# Nanobody substitutions against a DUF721 domain-containing protein

Target, a DUF721 domain-containing protein from Acidobacteriota: MASALRRARAGEGPVLAWPLACGSTVAERTRAVDFAQGVLRVEVPDVGWRKELQSFAPQYLAVINRYVGESVKRIEFILAGQQLADRADKNGRSTRV

Starting nanobody, numbered sequentially along the chain: DVQLQASGGGSVQAGGSLRLSCVASQNISSFAFLGWYRQVPGSQRERVALIHGVNINYAGSVEGRFTISRDNAKNSIYLQMNNLKPEDSAVYYCRALGSGDYWGQGTQVTVSS

In silico complex, binder last:
Amino acid sequence: MASALRRARAGEGPVLAWPLACGSTVAERTRAVDFAQGVLRVEVPDVGWRKELQSFAPQYLAVINRYVGESVKRIEFILAGQQLADRADKNGRSTRV
Amino acid sequence: DVQLQASGGGSVQAGGSLRLSCVASQNISSFAFLGWYRQVPGSQRERVALIHGVNINYAGSVEGRFTISRDNAKNSIYLQMNNLKPEDSAVYYCRALGSGDYWGQGTQVTVSS
Repeated sequence: MASALRRARAGEGPVLAWPLACGSTVAERTRAVDFAQGVLRVEVPDVGWRKELQSFAPQYLAVINRYVGESVKRIEFILAGQQLADRADKNGRSTRV
Repeated sequence: DVQLQASGGGSVQAGGSLRLSCVASQNISSFAFLGWYRQVPGSQRERVALIHGVNINYAGSVEGRFTISRDNAKNSIYLQMNNLKPEDSAVYYCRALGSGDYWGQGTQVTVSS
């Protein structure tokens, strides 16, 4: 995992670190999708998951920032359908390497 | 489907202690969140204590007085409540959130002054 983080492109480090911070049970139900301007965005299954994940956000931030420096300012938990709409509105294109 | 059975409630004087138990019908080790919530009539259910992996969060009003724990071998979650106050009186519900969202039936805690 540490090697993959060092080889990550700009902005990919926080996304790749999310499973380390949240653990496998949460990682199976969520997906870190984007990091920009200090904000890591994570898709979650529903409002109930978002509410509980939000209560642990400080702990997640501490772990992520240990891997990527102090670059993540906050985590935004978004509903899966909402993330797709937000991406289309903001960027209008997919970035893929 | 997972069933949660809460027990251990009762009446106690202020300053007293109670220990709540919640037994699950299935393995609890795979749930992302395990916790205790409480509700007084006319109010929304509020989070009291929540386990997530090795991390535990408490409501500010109970921190230092309540301790949540788990025993995976017994499929059980516990809430040790010390130095109880009248404002702790409520129905207490256990919860397991993971592949589904499961709640216990509740157990009444009544603290008299």

All structures and binding effects described here are computed predictions, not experimental measurements.

## Step 1: F to I at position 33, R to H at position 95

In the starting binder, which is the first reference, F33 in CDR1 packs against target W49, E52, L53 and F56, while R95 in CDR3 forms a salt bridge with target E52. Substituting both is expected to hurt. The variant cannot be placed reliably on the target, so its contacts are unknown.

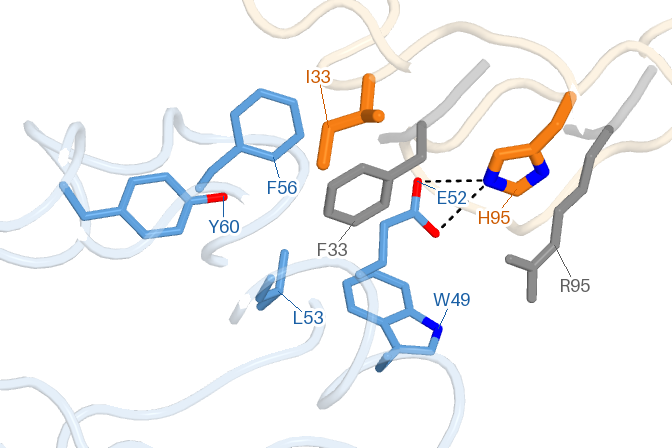
Binder F33 to I and R95 to H near target W49, E52, L53 and F56, with old side chains gray, new ones orange and target residues blue. These views use one predicted model apiece and draw its polar contacts as dashes; some don't hold up in repeat predictions, and the text doesn't count them.

## Step 2: F to I at position 33

Binder F33 alone is replaced, removing the ring that lies against target W49, E52, L53 and F56. Predicted affinity is lower. Again no dependable binding mode emerges, even with the binder's R95 retained. A shorter, branched side chain probably cannot cover this largely hydrophobic patch as the ring does.

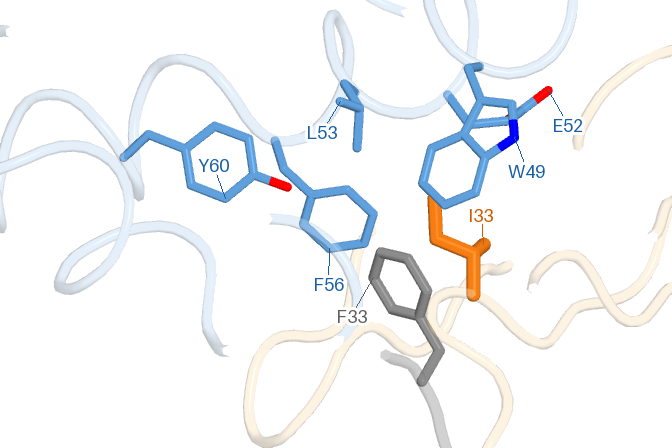
Binder F33 to I, with target W49, E52, L53 and F56.

## Step 3: H to L at position 52

Binder H52 in CDR2 rests against target V26, F56 and Y60 and hydrogen-bonds to the last. The variant underperforms in silico. L52 touches target V26, L53 and F56 but cannot form the hydrogen bond. Binder A32 gains target T25, while binder F33 loses target F56. Hydrophobic packing seems a poor exchange for the polar link.

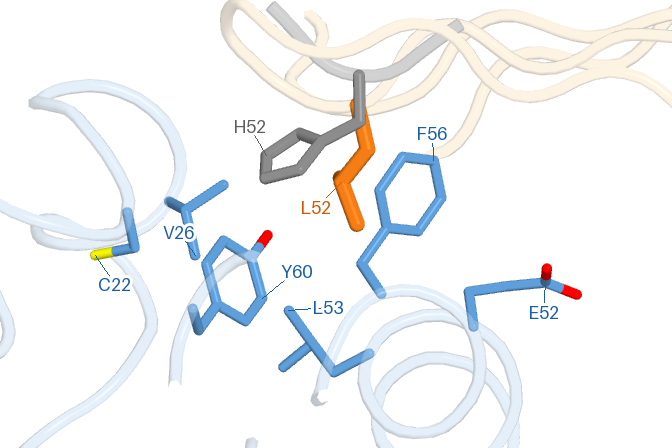
Binder H52 to L, with target V26, L53, F56 and Y60.

## Step 4: R to Y at position 95

This substitution removes the binder's R95 salt bridge to target E52. It is expected to hurt, leaving the starting design as the reference. Y95 touches and hydrogen-bonds to the same glutamate, but a neutral hydroxyl likely complements the carboxylate less well than a positive charge.

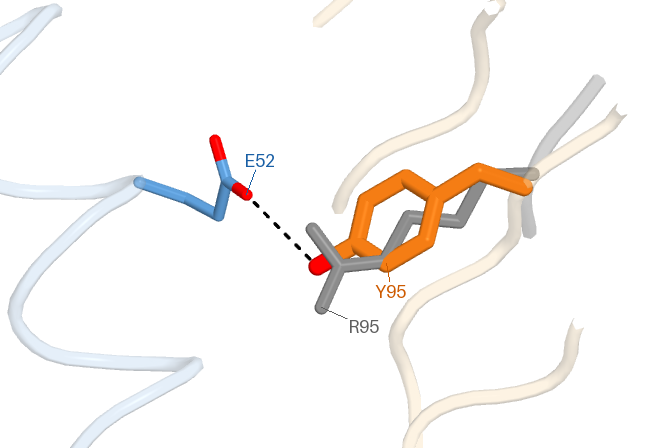
Binder R95 to Y, with target E52.

## Step 5: N to Y at position 55

Binder N55 in CDR2 lies against target F56 and Q59. With tyrosine here, predicted affinity is higher, and the variant becomes the reference. Y55 keeps both contacts, extends to target A21 and Y60, and hydrogen-bonds to the target backbone at A21. The ring probably covers surface beyond the reach of asparagine, with its hydroxyl providing an anchor.

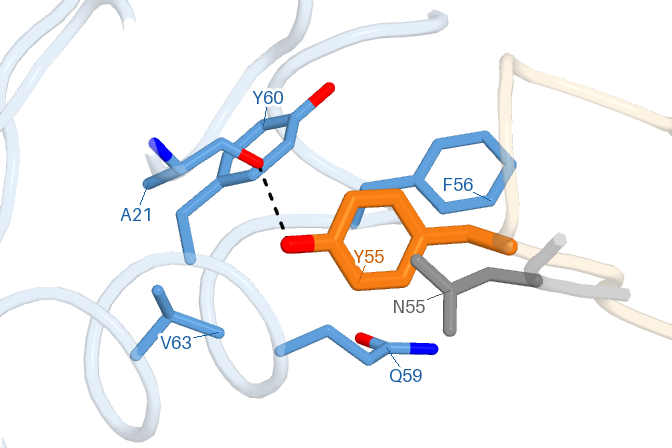
Binder N55 to Y, with target A21, F56, Q59 and Y60.

## Step 6: F to Y at position 33, L to D at position 50

Binder F33 sits on target W49, E52, L53 and F56, and binder L50 in CDR2 touches target E52 and F56. The double substitution underperforms badly in silico and yields no trustworthy placement. A hydroxyl in a hydrophobic patch could be costly, as could a negative charge beside target E52, but their effects cannot be separated.

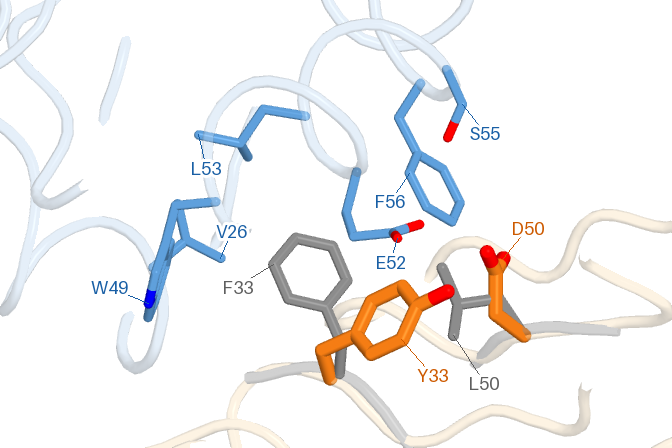
Binder F33 to Y and L50 to D, overlaid on the earlier design's pose, with target W49, E52, L53 and F56.

## Step 7: L to V at position 50, S to A at position 99

Binder L50 contacts target E52 and F56, whereas binder S99 in CDR3 only grazes target R29. Together the substitutions are expected to help greatly, and both enter the reference. V50 keeps target F56 but no longer packs against target E52, and A99 remains peripheral. A smaller side chain may leave the glutamate more room for its polar partners, but the contacts do not explain so large a gain, and neither substitution is tested alone.

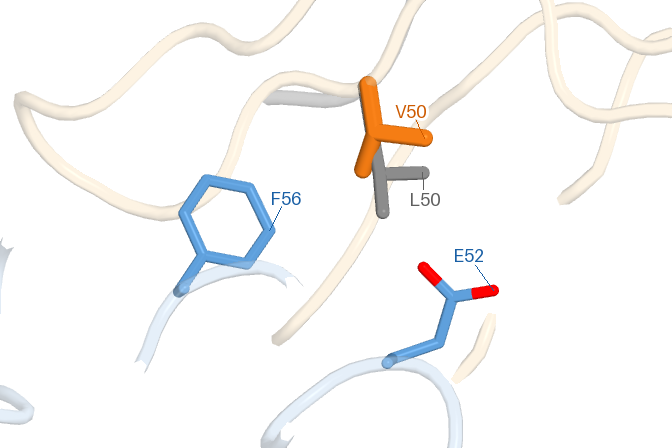
Binder L50 to V, with target E52 and F56.

## Step 8: H to N at position 52

Binder H52 packs against target V26, F56 and Y60, with a hydrogen bond to that tyrosine. The asparagine variant outperforms the reference in silico and replaces it. N52 retains the hydrogen bond and packs only against target F56. Unlike leucine, a compact amide preserves the polar link, and it may fit the space more easily than histidine.

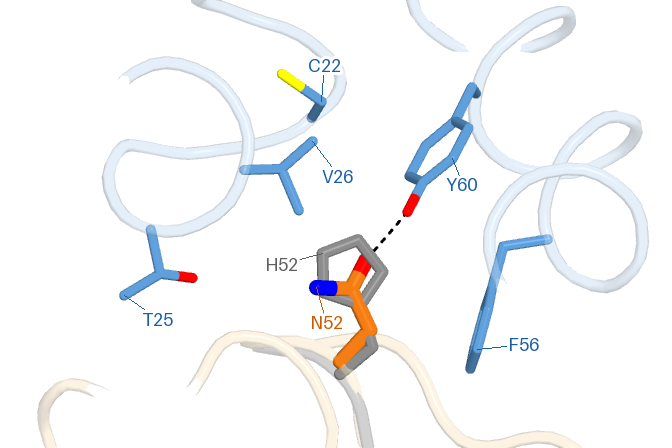
Binder H52 to N, with target V26, F56 and Y60.

## Step 9: F to D at position 31, N to H at position 52

Binder F31 in CDR1 just brushes target T25, while binder N52 touches target F56 and hydrogen-bonds to target Y60. Predicted affinity falls for the pair. D31 packs against target G23 and T25 and hydrogen-bonds to target S24 and T25, backbone included. H52 keeps the link to target Y60. Among other shifts, binder A32 loses target T25 and W49, and binder G98 loses its backbone hydrogen bond to target W49. Undoing step 8 plausibly contributes, so the effect of D31 itself is uncertain.

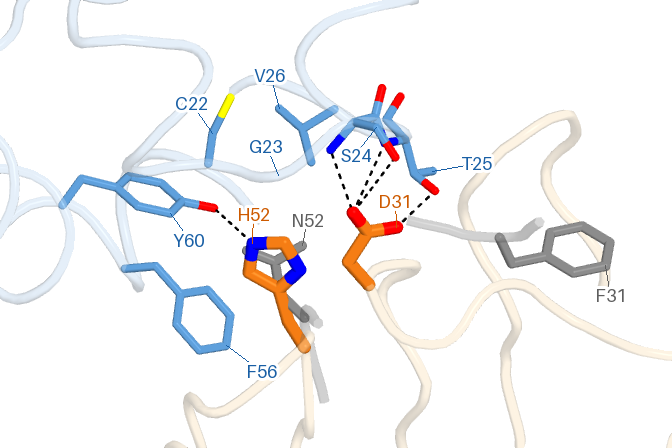
Binder F31 to D and N52 to H, with target G23, S24, T25, F56 and Y60.

## Step 10: N to Y at position 52

A large ring replaces binder N52, which contacts target F56 and hydrogen-bonds to target Y60. Predicted affinity is much lower. Y52 packs against target F56, Q59 and Y60 without the hydrogen bond. Despite new packing elsewhere, binder Y55 loses target F56, and binder N57 loses its hydrogen bonds to target Q59 and the S55 backbone. The added bulk appears to displace its CDR2 neighbors.

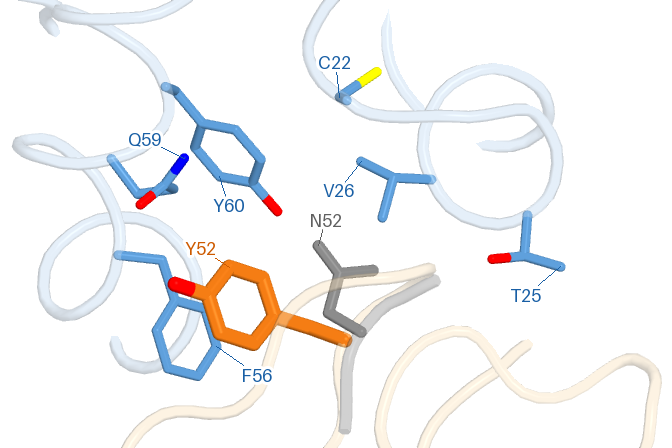
Binder N52 to Y, with target F56, Q59 and Y60.

## Step 11: I to V at position 56

Binder I56 in CDR2 has only marginal contact with target F56 and Q59. Predicted affinity is essentially unchanged, and the reference keeps isoleucine. V56 is equally peripheral, which probably explains why removing a methyl group matters little.

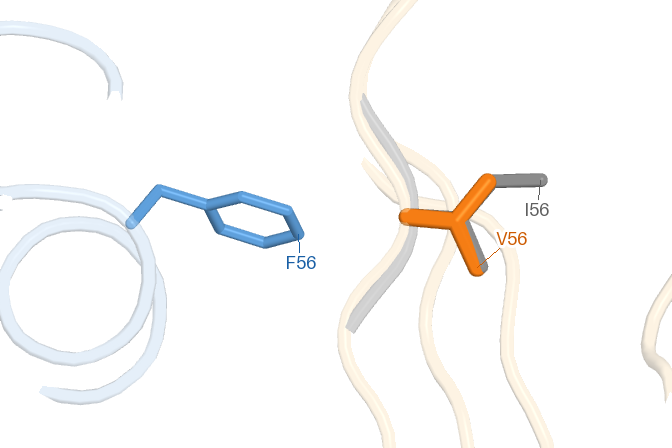
Binder I56 to V, with target F56.

## Step 12: F to L at position 33

Leucine takes the place of the binder's F33 ring on target W49, E52, L53 and F56. The substitution is expected to hurt. L33 holds target E52 and F56 but loses W49 and L53, and the backbone hydrogen bond from binder G98 to target W49 disappears. As with isoleucine, hydrophobicity alone seems insufficient without the ring's breadth.

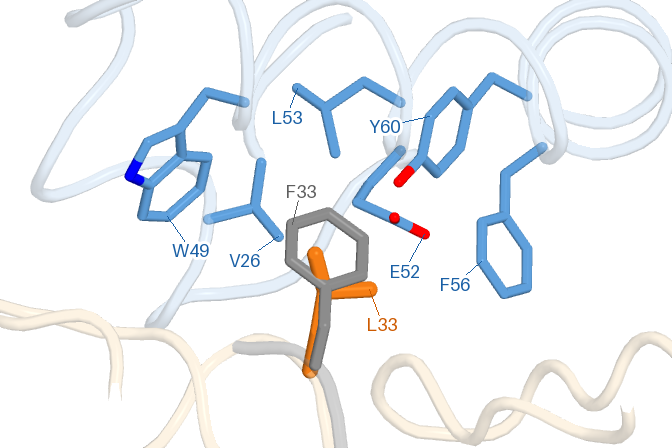
Binder F33 to L, with target W49, E52, L53 and F56.

## Step 13: F to S at position 33

Binder F33, spanning target W49, E52, L53 and F56, becomes small and polar. This variant underperforms in silico. S33 touches only target E52, to which it hydrogen-bonds, and binder R47 gains a hydrogen bond to target S55. These polar links apparently fail to offset the lost aromatic packing.

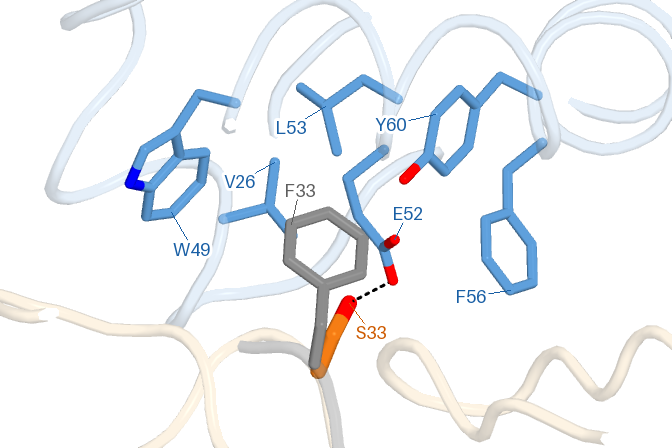
Binder F33 to S, with target W49, E52, L53 and F56.

## Step 14: A to Y at position 32, I to W at position 51

Binder A32 in CDR1 sits against target T25 and W49, and binder I51 in CDR2 scarcely reaches target F56. Enlarging both is expected to hurt considerably. Y32 adds target R29, W51 stays marginal, and binder G98 loses its hydrogen bond to target W49. Crowding at the interface or strain within the nanobody could be responsible, and neither substitution is isolated.

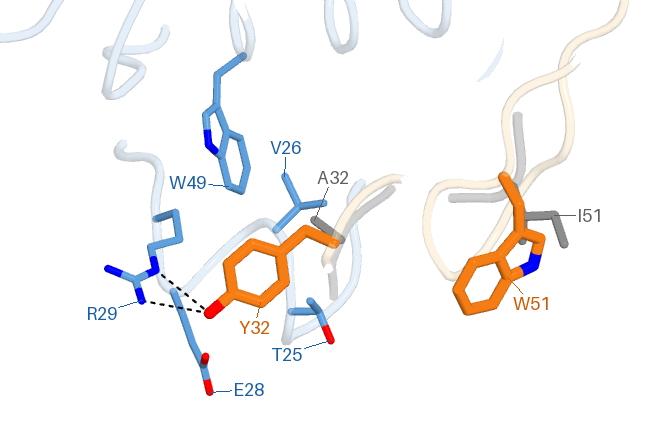
Binder A32 to Y and I51 to W, with target T25, R29 and W49.

## Step 15: I to W at position 51, L to I at position 97

Binder I51 lies at the fringe of target F56, while binder L97 in CDR3 packs against target W49. Predicted affinity drops sharply. I97 keeps that contact and adds target E52, W51 remains marginal, and binder Y55 loses its hydrogen bond to target A21. W51 is common to this loss and the previous one, suggesting that it distorts CDR2, although it is never tested alone.

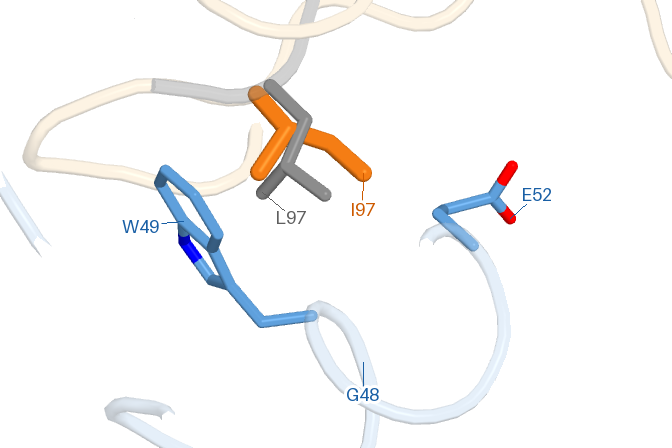
Binder L97 to I, with target G48, W49 and E52.

## Step 16: N to M at position 57, L to N at position 97

Binder N57 in CDR2 touches target F56 and hydrogen-bonds to target Q59 and the S55 backbone, while binder L97 rests on target W49. The variant underperforms the reference in silico. M57 packs against target S55 and F56 without either hydrogen bond, and N97 merely skims target E52. The backbone hydrogen bond of binder G98 moves from target W49 to R29. Lost polar anchoring, lost hydrophobic cover or both could account for the result.

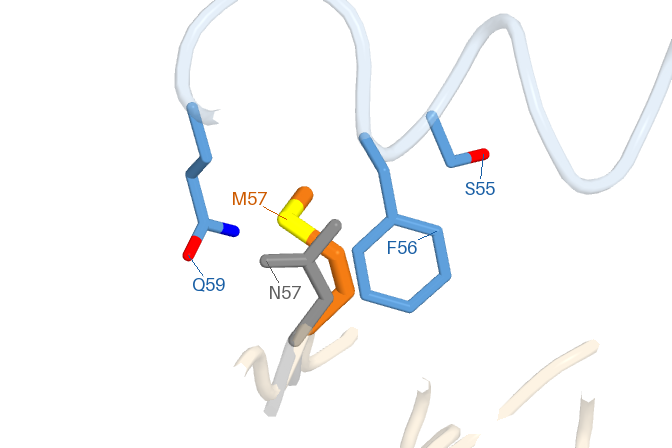
Binder N57 to M, with target S55, F56 and Q59.

## Final design

The best design is the reference from step 8, carrying L to V at position 50, H to N at position 52, N to Y at position 55 and S to A at position 99. It far outperforms the start in silico, and its interface is confidently modelled.

Final sequence: DVQLQASGGGSVQAGGSLRLSCVASQNISSFAFLGWYRQVPGSQRERVAVINGVYINYAGSVEGRFTISRDNAKNSIYLQMNNLKPEDSAVYYCRALGAGDYWGQGTQVTVSS

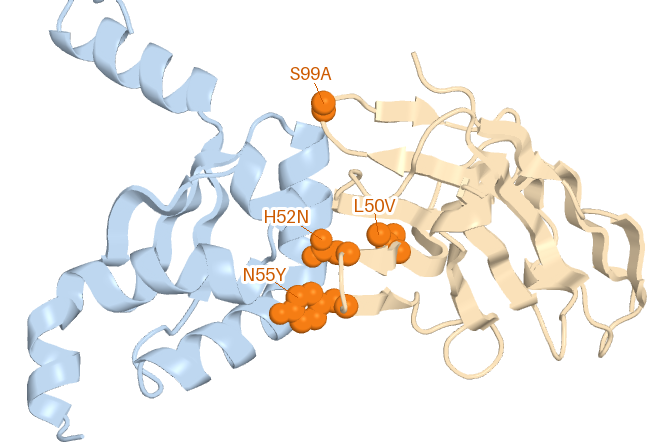
The final complex, with the target pale blue, the binder pale orange and side chains that differ from the start as orange spheres.

## What the predictions favor

On this helical site, the predictions favor phenylalanine at binder position 33, covering target W49, E52, L53 and F56. Binder A32 and L97 add nonpolar packing on target W49, to which the binder's G98 backbone hydrogen-bonds. Target E52 is best served by a positive charge at binder position 95, alongside a salt bridge from framework R47 and a hydrogen bond from framework Y37, neither of which is varied here.

Around target F56, the favored CDR2 has a compact polar residue at 52 bonding to target Y60, and asparagine at 57 bonding to target Q59 and the S55 backbone. Tyrosine at binder position 55 covers target F56, Q59, Y60 and V63 and bonds to the A21 backbone. Binder V50 and A99 are supported as a pair.

The predictions disfavor aliphatic or small side chains at binder position 33, leucine or a bulky ring at 52, and tyrosine in place of the charge at 95. Binder D50, Y32 and W51 warrant caution, though each appears only in combination. New contacts seldom help in these models when established ones are lost.